Researcher: The starting design is an antibody Fv against a bacterial DNA polymerase beta domain protein region.

Target: MSVETRRLIAAITPILQRNRVVSAALFGSVARGEARPDSDLDLLVEFAPDVDLLDAAGLKLELEERLGRPVDLVSRRSLKPRLAPNILADCVPIL

Starting design: VH: QVHLVQSGSELKKPGASVKVSCKASGYNLSEYRTKWVRQAPGQGLEWMGWITSLIDATAYAQGFTGRFVFSLDTSVDTAFLEISSLKTEDTGIYYCATFVRPDDSSSSLFGLVMGVWGRGTLVTVSS VL: QSVLTQPPSASGTPGQSVNISCSGSSSNIGKRDVYWYQQLPGTAPKLLIYRNSNRLSGVPDRFSGSKSDTSASLAISGLRSEDEADYYCATYDGSRRLMLFGGGTKLTVL

Here is the predicted structure of the unmutated complex.
């Protein structure tokens, strides 16, 4: 795992925890070690069950504003069955 | 109370350099991007780019990849914009800005990103 | 030159409504969230609308944002003289690292 990826994980982990994310993984080009610094950050997330006011767009906005790159959030609950194998094969757990 | 305090106006001659400061209060500068925006006299807003130490990243918009340098001193929570080899067309107001989520645990559900701008620093380049 | 196109001016009378348009492309507004800023004369810009339609805390509900396809709109109802300002739309560019501002719209309240 590159120094850049490790720093990215350290930066986003507290943001995820503040937003009641209980598990998270990287996927896509960052997870495969193929990303450029401006690549989309692809995250698979699971929220705590009692989070009823959390807006996934609010988390997305905070991540994008802190990191200066687009973020694609995929909720585990809304993961489409035909996409799940490809996403899960790439996953690098971070939370 | 999050705010950004910018250094005072500057009057410079072509060919000189200027360094504009932007001091952050109410949040840790190291956790958020500092953005820079130029506004020439009577013109619109022009996004110059940003810098952060959170992931050691800097980006410059097209047209700002040469004489313009962003830097940070996180020990005093201050961001800097340095412009070298000043030209008369560099005349304008330079704003620093950030989007922060306030560190207010009791209103975390109110924790929408807050857009914060400095008051601007007028740089006048005149011979 | 701005990739996001706004009319250079707009006007209305107190109590009326006005819409300020922002035209972009499938690579920016079509994929990305739109922000709206207000710049009162002699002041720094301030954020009004984020993520297309969400008002920042303290922004009156007579300001509303919307987005359709590759265009966005800021609507201001019940115009007041204090609404006289420059208004800018913004979104990410095609590189996704940098924000683009529209050219700005000068709103006059007659």
């Amino acid at each position: 795992m590159s120094v850049e990826t490790r720093r990215l994980i350290a930066a986003i982990t507290p943001i995820l925890q503040r937003n009641r994310v209980v598990s998270a993984a990287l996927f896509g080009s960052v997870a495969r070690g193929e990303a450029r610094p401006d690549s989309d950050l692809d995250l698979l997330v699971e929220f705590a069950p009692d989070v009823d006011l959390l807006d996934a767009a609010g988390l997305k906005l905070e991540l994008e504003e802190r990191l200066g790159r687009p973020v694609d959030l995929v909720s585990r609950r809304s993961l489409k069955p035909r996409l799940a194998p490809n996403i899960l094969a790439d996953c690098v757990p971070i939370l | 109370q999050v705010h950004l305090v910018q250094s005072g106006s500057e009057l410079k001659k072509p060919g000189a350099s200027v360094k504009v400061s932007c001091k952050a209060s109410g949040y840790n500068l190291s956790e958020y991007r500092t953005k820079w925006v130029r506004q020439a006299p009577g013109q619109g807003l022009e996004w110059m780019g940003w810098i952060t130490s959170l992931i050691d990243a800097t980006a410059y918009a097209q047209g700002f990849t040469g004489r313009f340098v962003f830097s940070l001193d996180t020990s005093v929570d201050t961001a800097f914009l340095e412009i070298s080899s000043l030209k008369t067309e560099d005349t304008g107001i330079y704003y620093c800005a950030t989007f922060v989520r306030p560190d207010d645990s009791s209103s975390s559900l109110f924790g929408l990103v807050m857009g914060v701008w400095g008051r601007g620093t007028l740089v006048t380049v005149s011979s | 030159q701005s990739v996001l196109t706004q009319p250079p001016s707009a006007s209305g009378t107190p109590g009326q409504s006005v819409n300020i348009s922002c035209s972009g492309s499938s690579s920016n507004i079509g994929k990305r969230d739109v922000y709206w800023y207000q710049q009162l004369p002699g002041t720094a810009p301030k954020l009004l609308i984020y993520r297309n339609s969400n008002r920042l805390s303290g922004v009156p509900d007579r300001f509303s944002g919307s987005k359709s396809d590759t265009s966005a709109s800021l609507a201001i109802s019940g115009l007041r003289s204090e609404d006289e300002a420059d208004y800018y739309c913004a979104t990410y560019d095609g590189s996704r690292r940098l924000m683009l501002f529209g050219g700005g719209t000068k709103l006059t309240v007659l």

How does it sit?

Modeller: Numbering runs sequentially along each chain. VH Tyr32, Arg33 and Lys35 meet the target's helical Glu65 and Arg66, while CDR-H2 reaches Arg7, Ala11 and Leu67. VL touches target Leu61 and the loop residues Asp38 and Pro70. Every structure and outcome here is computed, and no affinity is measured.

Researcher: VH Arg33 forms a salt bridge with target Glu65, and VH Phe99 packs against it. Does the VH R33A/F99L mutant bind more tightly?

Modeller: No, far less tightly in the prediction, and no reliable pose emerges. Losing the charge pair is a plausible cause, though neither mutation is tested alone.

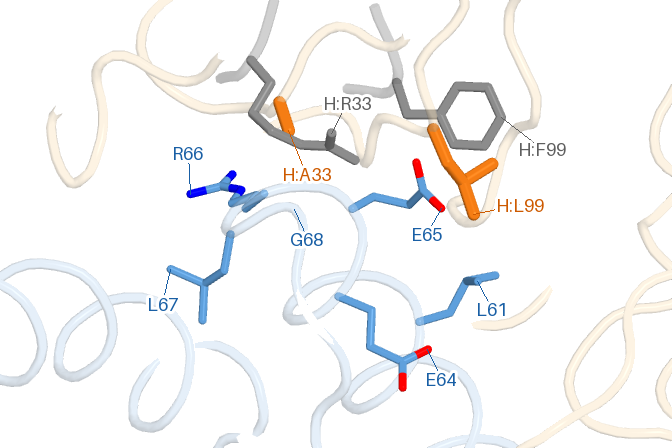
VH R33A/F99L near target Glu65 and Arg66, with old side chains gray, new ones orange and target residues blue. Only one of the repeated predictions is pictured each time, with dashes for its possible hydrogen bonds; some don't hold up in repeat predictions, and the text doesn't count them.

Researcher: VL Arg96 touches target Asp40 and Pro70, and VL Arg97 touches Asp38. Is VL R96F/R97H a weaker or stronger partner?

Modeller: Much stronger, the prediction suggests, and it becomes the current lead. The pose shifts, both new rings only graze target Gly68, and VL Tyr92 hydrogen-bonds to Glu65. VL Asp33 no longer sits near the like-charged target Glu64, so the benefit may lie in the repositioning.

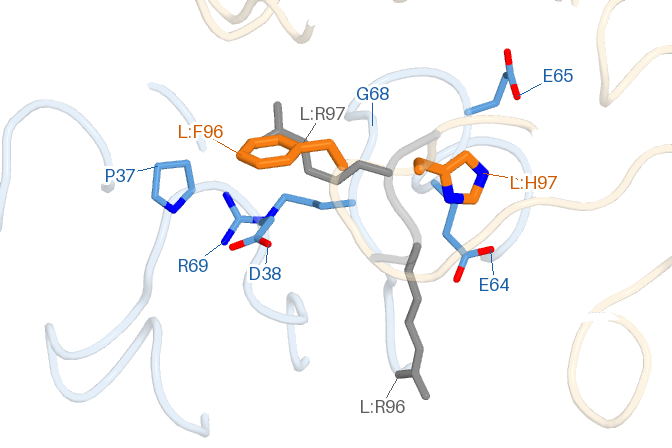
VL R96F/R97H near target Asp38 and Gly68, with the old binder overlaid on the new pose.

Researcher: VH Phe99 packs against target Glu65, VH Val113 grazes it, and VH Ser108 has no stable contact. Does VH F99G/S108Q/V113S bring stronger binding?

Modeller: Yes, predicted binding strengthens, and all three carry forward. Gln108 hydrogen-bonds to target Asp55 and the backbone of Leu54. VH Leu109 and Leu112 gain packing, although VH Arg101 loses its salt bridge to Glu62. Smaller residues at 99 and 113 may let CDR-H3 settle differently.

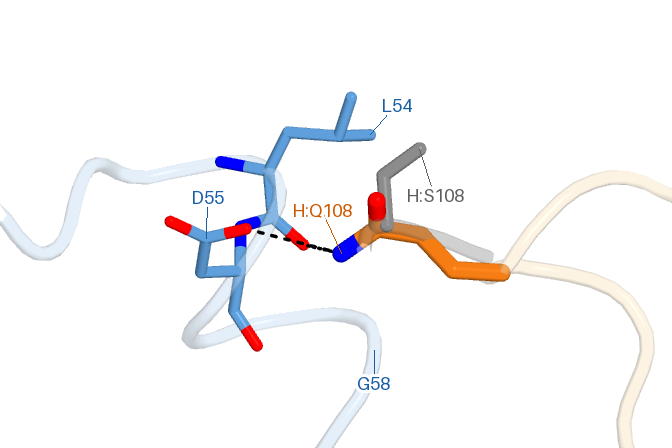
VH S108Q beside target Leu54 and Asp55.

Researcher: VH Leu54 lies against target Ala11 and Arg66, VH Ile55 against Leu8 and Leu67, and VL Ser95 brushes Asp38. With VH L54H/I55N plus VL S95Y, is binding tightened or loosened?

Modeller: Greatly loosened, by the look of the prediction, with no dependable pose. Polar side chains probably suit that largely hydrophobic patch poorly.

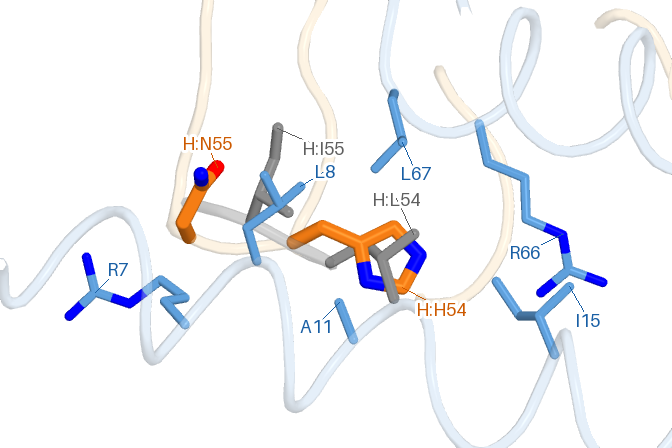
VH L54H/I55N near target Leu8, Ala11 and Leu67, overlaid on the earlier pose.

Researcher: VH Tyr32 hydrogen-bonds to target Glu62 and Arg66, and VH Ile55 rests on Leu8 and Leu67. Does VH Y32F/I55F bind more tightly than the current lead?

Modeller: No, it is predicted to bind far less tightly, and its placement is uncertain. Phe32 lacks the hydrogen-bonding hydroxyl, and Phe55 may be too bulky.

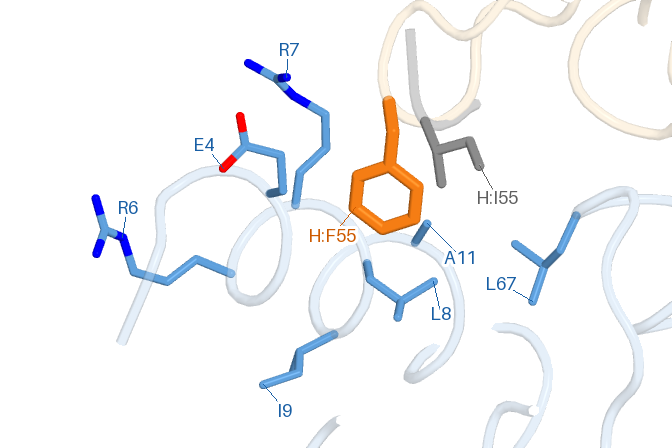
VH I55F near target Leu8 and Leu67, overlaid on the earlier pose.

Researcher: VH Leu109 covers target Leu54, Ala57 and Leu61. Changing it along with Tyr32, is VH Y32D/L109N a weaker or stronger partner?

Modeller: Far weaker, it appears from the prediction, which finds no trustworthy pose. Asp32 could repel target Glu62, while Asn109 gives up a hydrophobic surface.

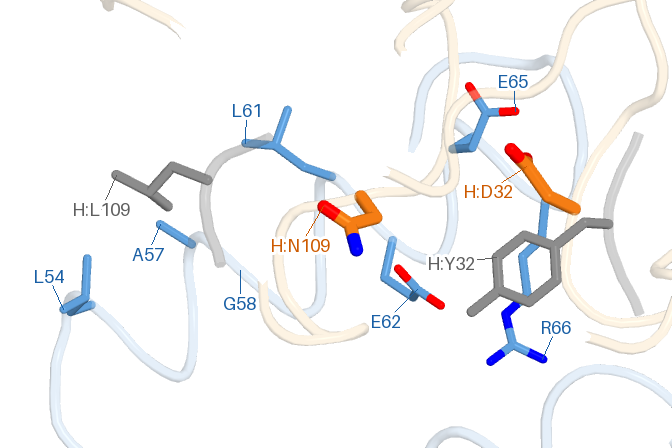
VH Y32D/L109N near target Leu61, Glu62 and Arg66, overlaid on the earlier pose.

Researcher: VH Leu112 packs against target Glu64 and Glu65, and VH Ile55 against Leu8 and Leu67. Does VH I55A/L112N strengthen binding?

Modeller: No, modelled binding weakens. Ala55 only skims the target, and Asn112 keeps a backbone hydrogen bond to Glu65 but loses the packing. Reduced nonpolar contact is the likely cost.

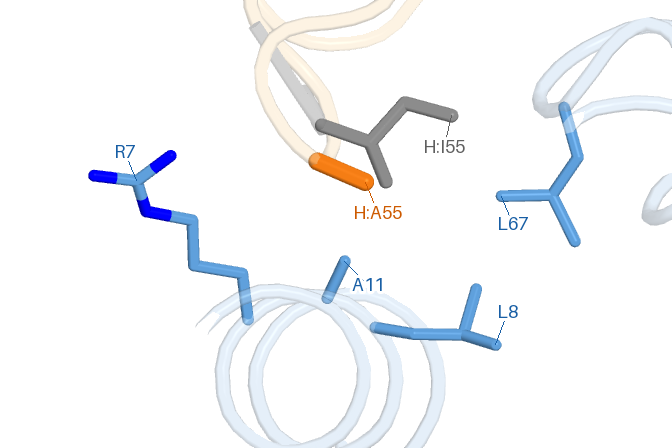
VH I55A beside target Arg7, Leu8, Ala11 and Leu67.

Researcher: VL Arg51 touches target Leu61, and VL Phe96 now nestles against Glu64, Gly68, Arg69 and Pro70. Does VL R51Y/F96W tighten or loosen binding?

Modeller: It loosens considerably in the model. Tyr51 still meets Leu61, but Trp96 packs only against Gly68, and CDR-H3 loses contacts. The larger ring may fit that loop badly.

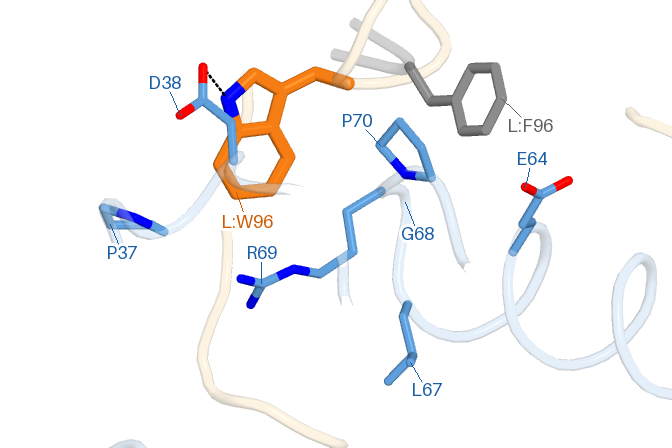
VL F96W by target Glu64, Gly68, Arg69 and Pro70.

Researcher: VH Gly99 grazes target Glu65, as VL Ser95 does Asp38. Does VH G99L with VL S95D bind more tightly?

Modeller: No, less tightly by prediction. Leu99 packs against Glu65, and Asp95 brushes Gly68 and Pro70. VH Arg101 regains its salt bridge, but VH Leu109 and Leu112 lose packing. Bulk at 99 may undo the earlier CDR-H3 rearrangement.

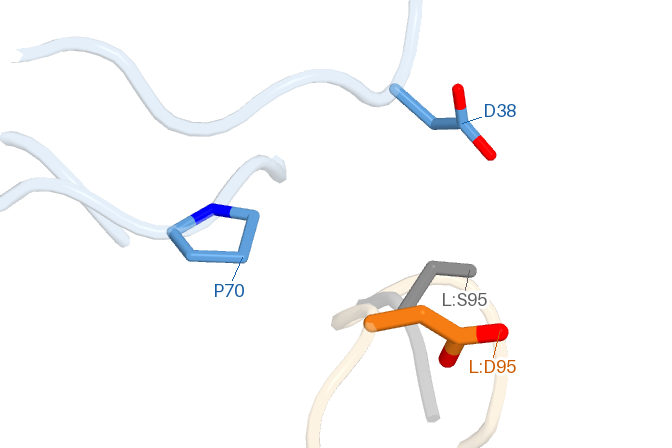
VL S95D near target Asp38 and Pro70.

Researcher: VH Tyr32 holds target Glu62 and Arg66, while VH Thr52 and Ser113 just reach Arg66 and Glu65. Is VH Y32L/T52R/S113T a weaker or stronger partner?

Modeller: Much weaker, as computed, and in a different pose. Leu32 and Thr113 find no lasting contact, while Arg52 pairs with target Asp40, Asp42 and Asp72. That acidic cluster may draw the antibody away from its site.

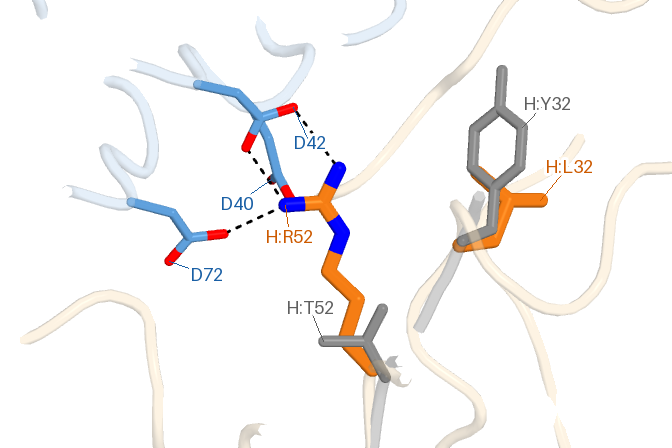
VH Y32L/T52R with target Asp40, Asp42 and Asp72, the old binder overlaid on the new pose.

Researcher: VH Leu112 lies against target Glu64 and Glu65, and VL His97 skims Asp38 and Gly68. Does VH L112D with VL H97R bring stronger binding?

Modeller: No, predicted binding weakens sharply. Arg97 packs against Asp38, but Asp112 makes only glancing contact, perhaps repelled by the glutamates.

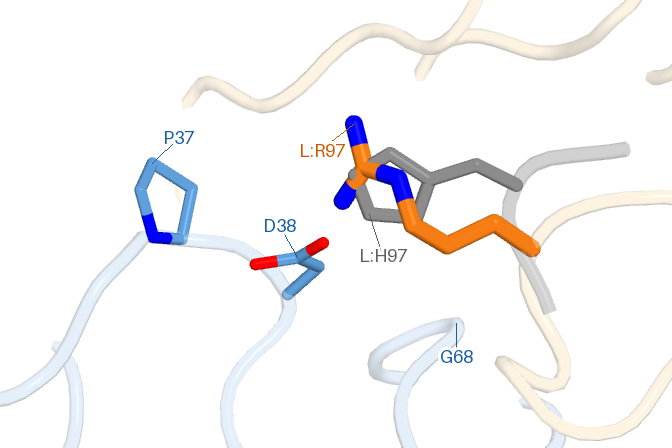
VL H97R beside target Asp38 and Gly68.

Researcher: VH Ile55 and Leu109 both rest on target leucines. With VH I55L/L109F, is binding tightened or loosened?

Modeller: Markedly loosened, going by the model. Leu55 packs against Arg7, Leu8 and Ala11 but loses Leu67, and Phe109 keeps only Leu61. Shape seems to matter as well as hydrophobicity.

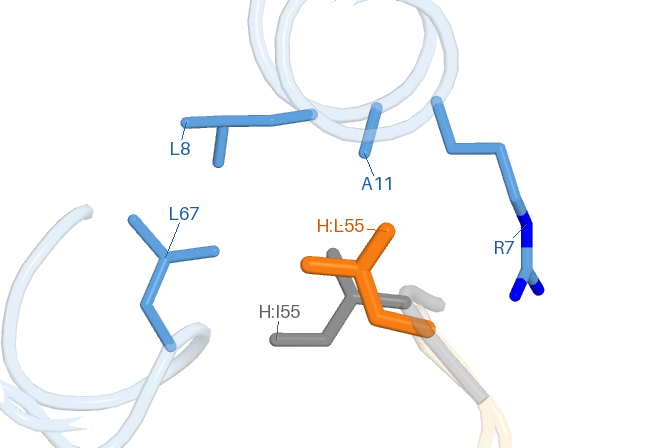
VH I55L among target Arg7, Leu8, Ala11 and Leu67.

Researcher: VH Leu112 adjoins target Glu64 and Glu65, while VL Arg32 and Ser95 brush Pro70 and Asp38. Does VH L112K with VL R32E/S95L bind more tightly?

Modeller: No, far less tightly in the prediction. Lys112 forms a salt bridge with Glu64, but neither new VL residue holds a contact, and VL Phe96 slips off Glu64 and Arg69. The charge pair apparently cannot repay the lost packing.

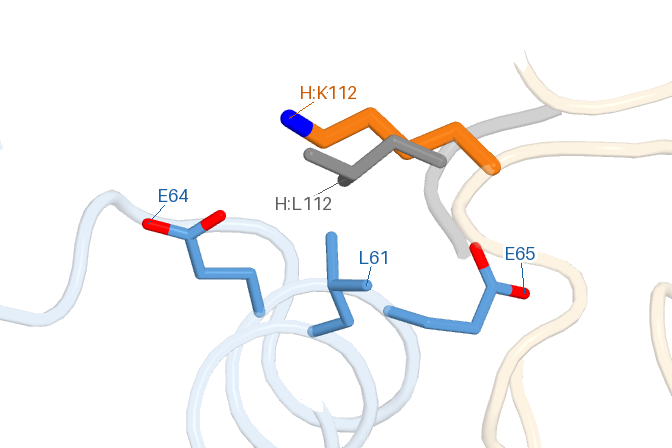
VH L112K near target Leu61, Glu64 and Glu65.

Researcher: VL Arg51 rests on target Leu61, and VL Ser95 grazes Asp38. Is VL R51H/S95A a weaker or stronger partner?

Modeller: Weaker, the model suggests. His51 keeps Leu61, Ala95 stays peripheral, and VH Leu109 leaves target Leu54. These small changes offer no clear explanation.

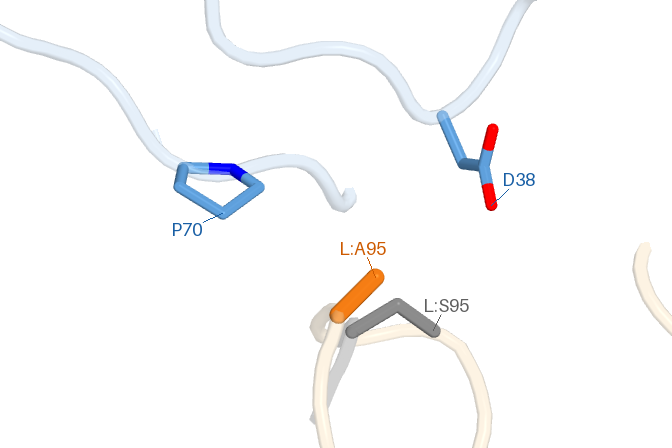
VL S95A near target Asp38 and Pro70.

Researcher: VH Glu31 forms a salt bridge with target Arg66, and VH Leu112 packs against Glu64 and Glu65. Does VH E31Q/L112M bring stronger binding?

Modeller: Yes, stronger binding is predicted, and both carry forward. Gln31 hydrogen-bonds to Arg66. Met112 has no stable contact and VH Leu109 leaves target Leu54, but VH Phe110 now packs against Glu62 and Glu65. The gain may come from that loop repacking.

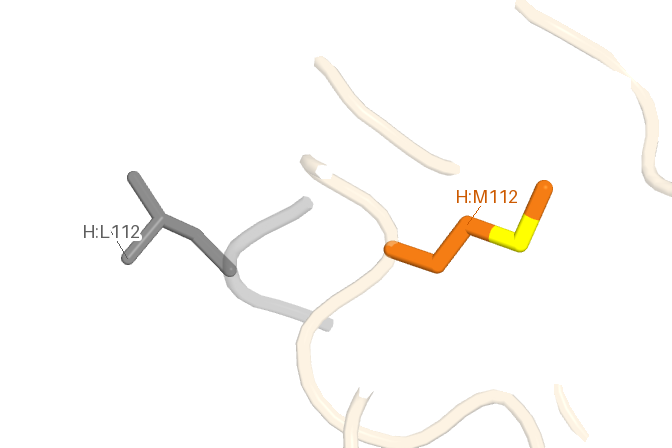
VH L112M, with the old binder overlaid on the new pose and no target residue close enough to draw.

Researcher: Which design is best overall?

Modeller: That last mutant, combining VH E31Q/F99G/S108Q/L112M/V113S with VL R96F/R97H. It is predicted to bind far better than the start, with a confidently modelled interface.

Final design: VH: QVHLVQSGSELKKPGASVKVSCKASGYNLSQYRTKWVRQAPGQGLEWMGWITSLIDATAYAQGFTGRFVFSLDTSVDTAFLEISSLKTEDTGIYYCATGVRPDDSSSQLFGMSMGVWGRGTLVTVSS VL: QSVLTQPPSASGTPGQSVNISCSGSSSNIGKRDVYWYQQLPGTAPKLLIYRNSNRLSGVPDRFSGSKSDTSASLAISGLRSEDEADYYCATYDGSFHLMLFGGGTKLTVL

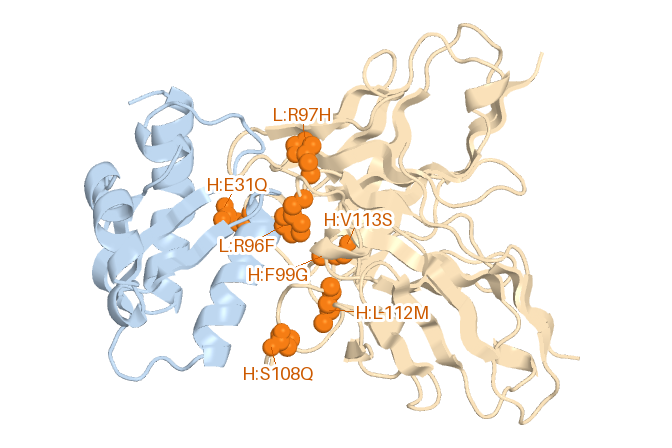
The final complex, with the target pale blue, the binder pale orange and changed side chains as orange spheres.

Researcher: What does this target want from a binder?

Modeller: The predictions favor positive VH Arg33 and Lys35 at target Glu65, hydrogen bonds from VH Gln31 and Tyr32 to Arg66, and VH Asp56 opposite Arg7. They favor aliphatic VH Leu54 and Ile55 on the hydrophobic patch, VH Phe110 over Leu61, Glu62 and Glu65, and VL Phe96 against Arg69 and Pro70. VH 99 seems best kept small.

They disfavor replacing VH Tyr32, Ile55 or Leu109, putting a charge at VH 112, or enlarging VL Phe96. Every mutant combines mutations, so these preferences are inferences, but a well-packed fit generally fares better than an added salt bridge.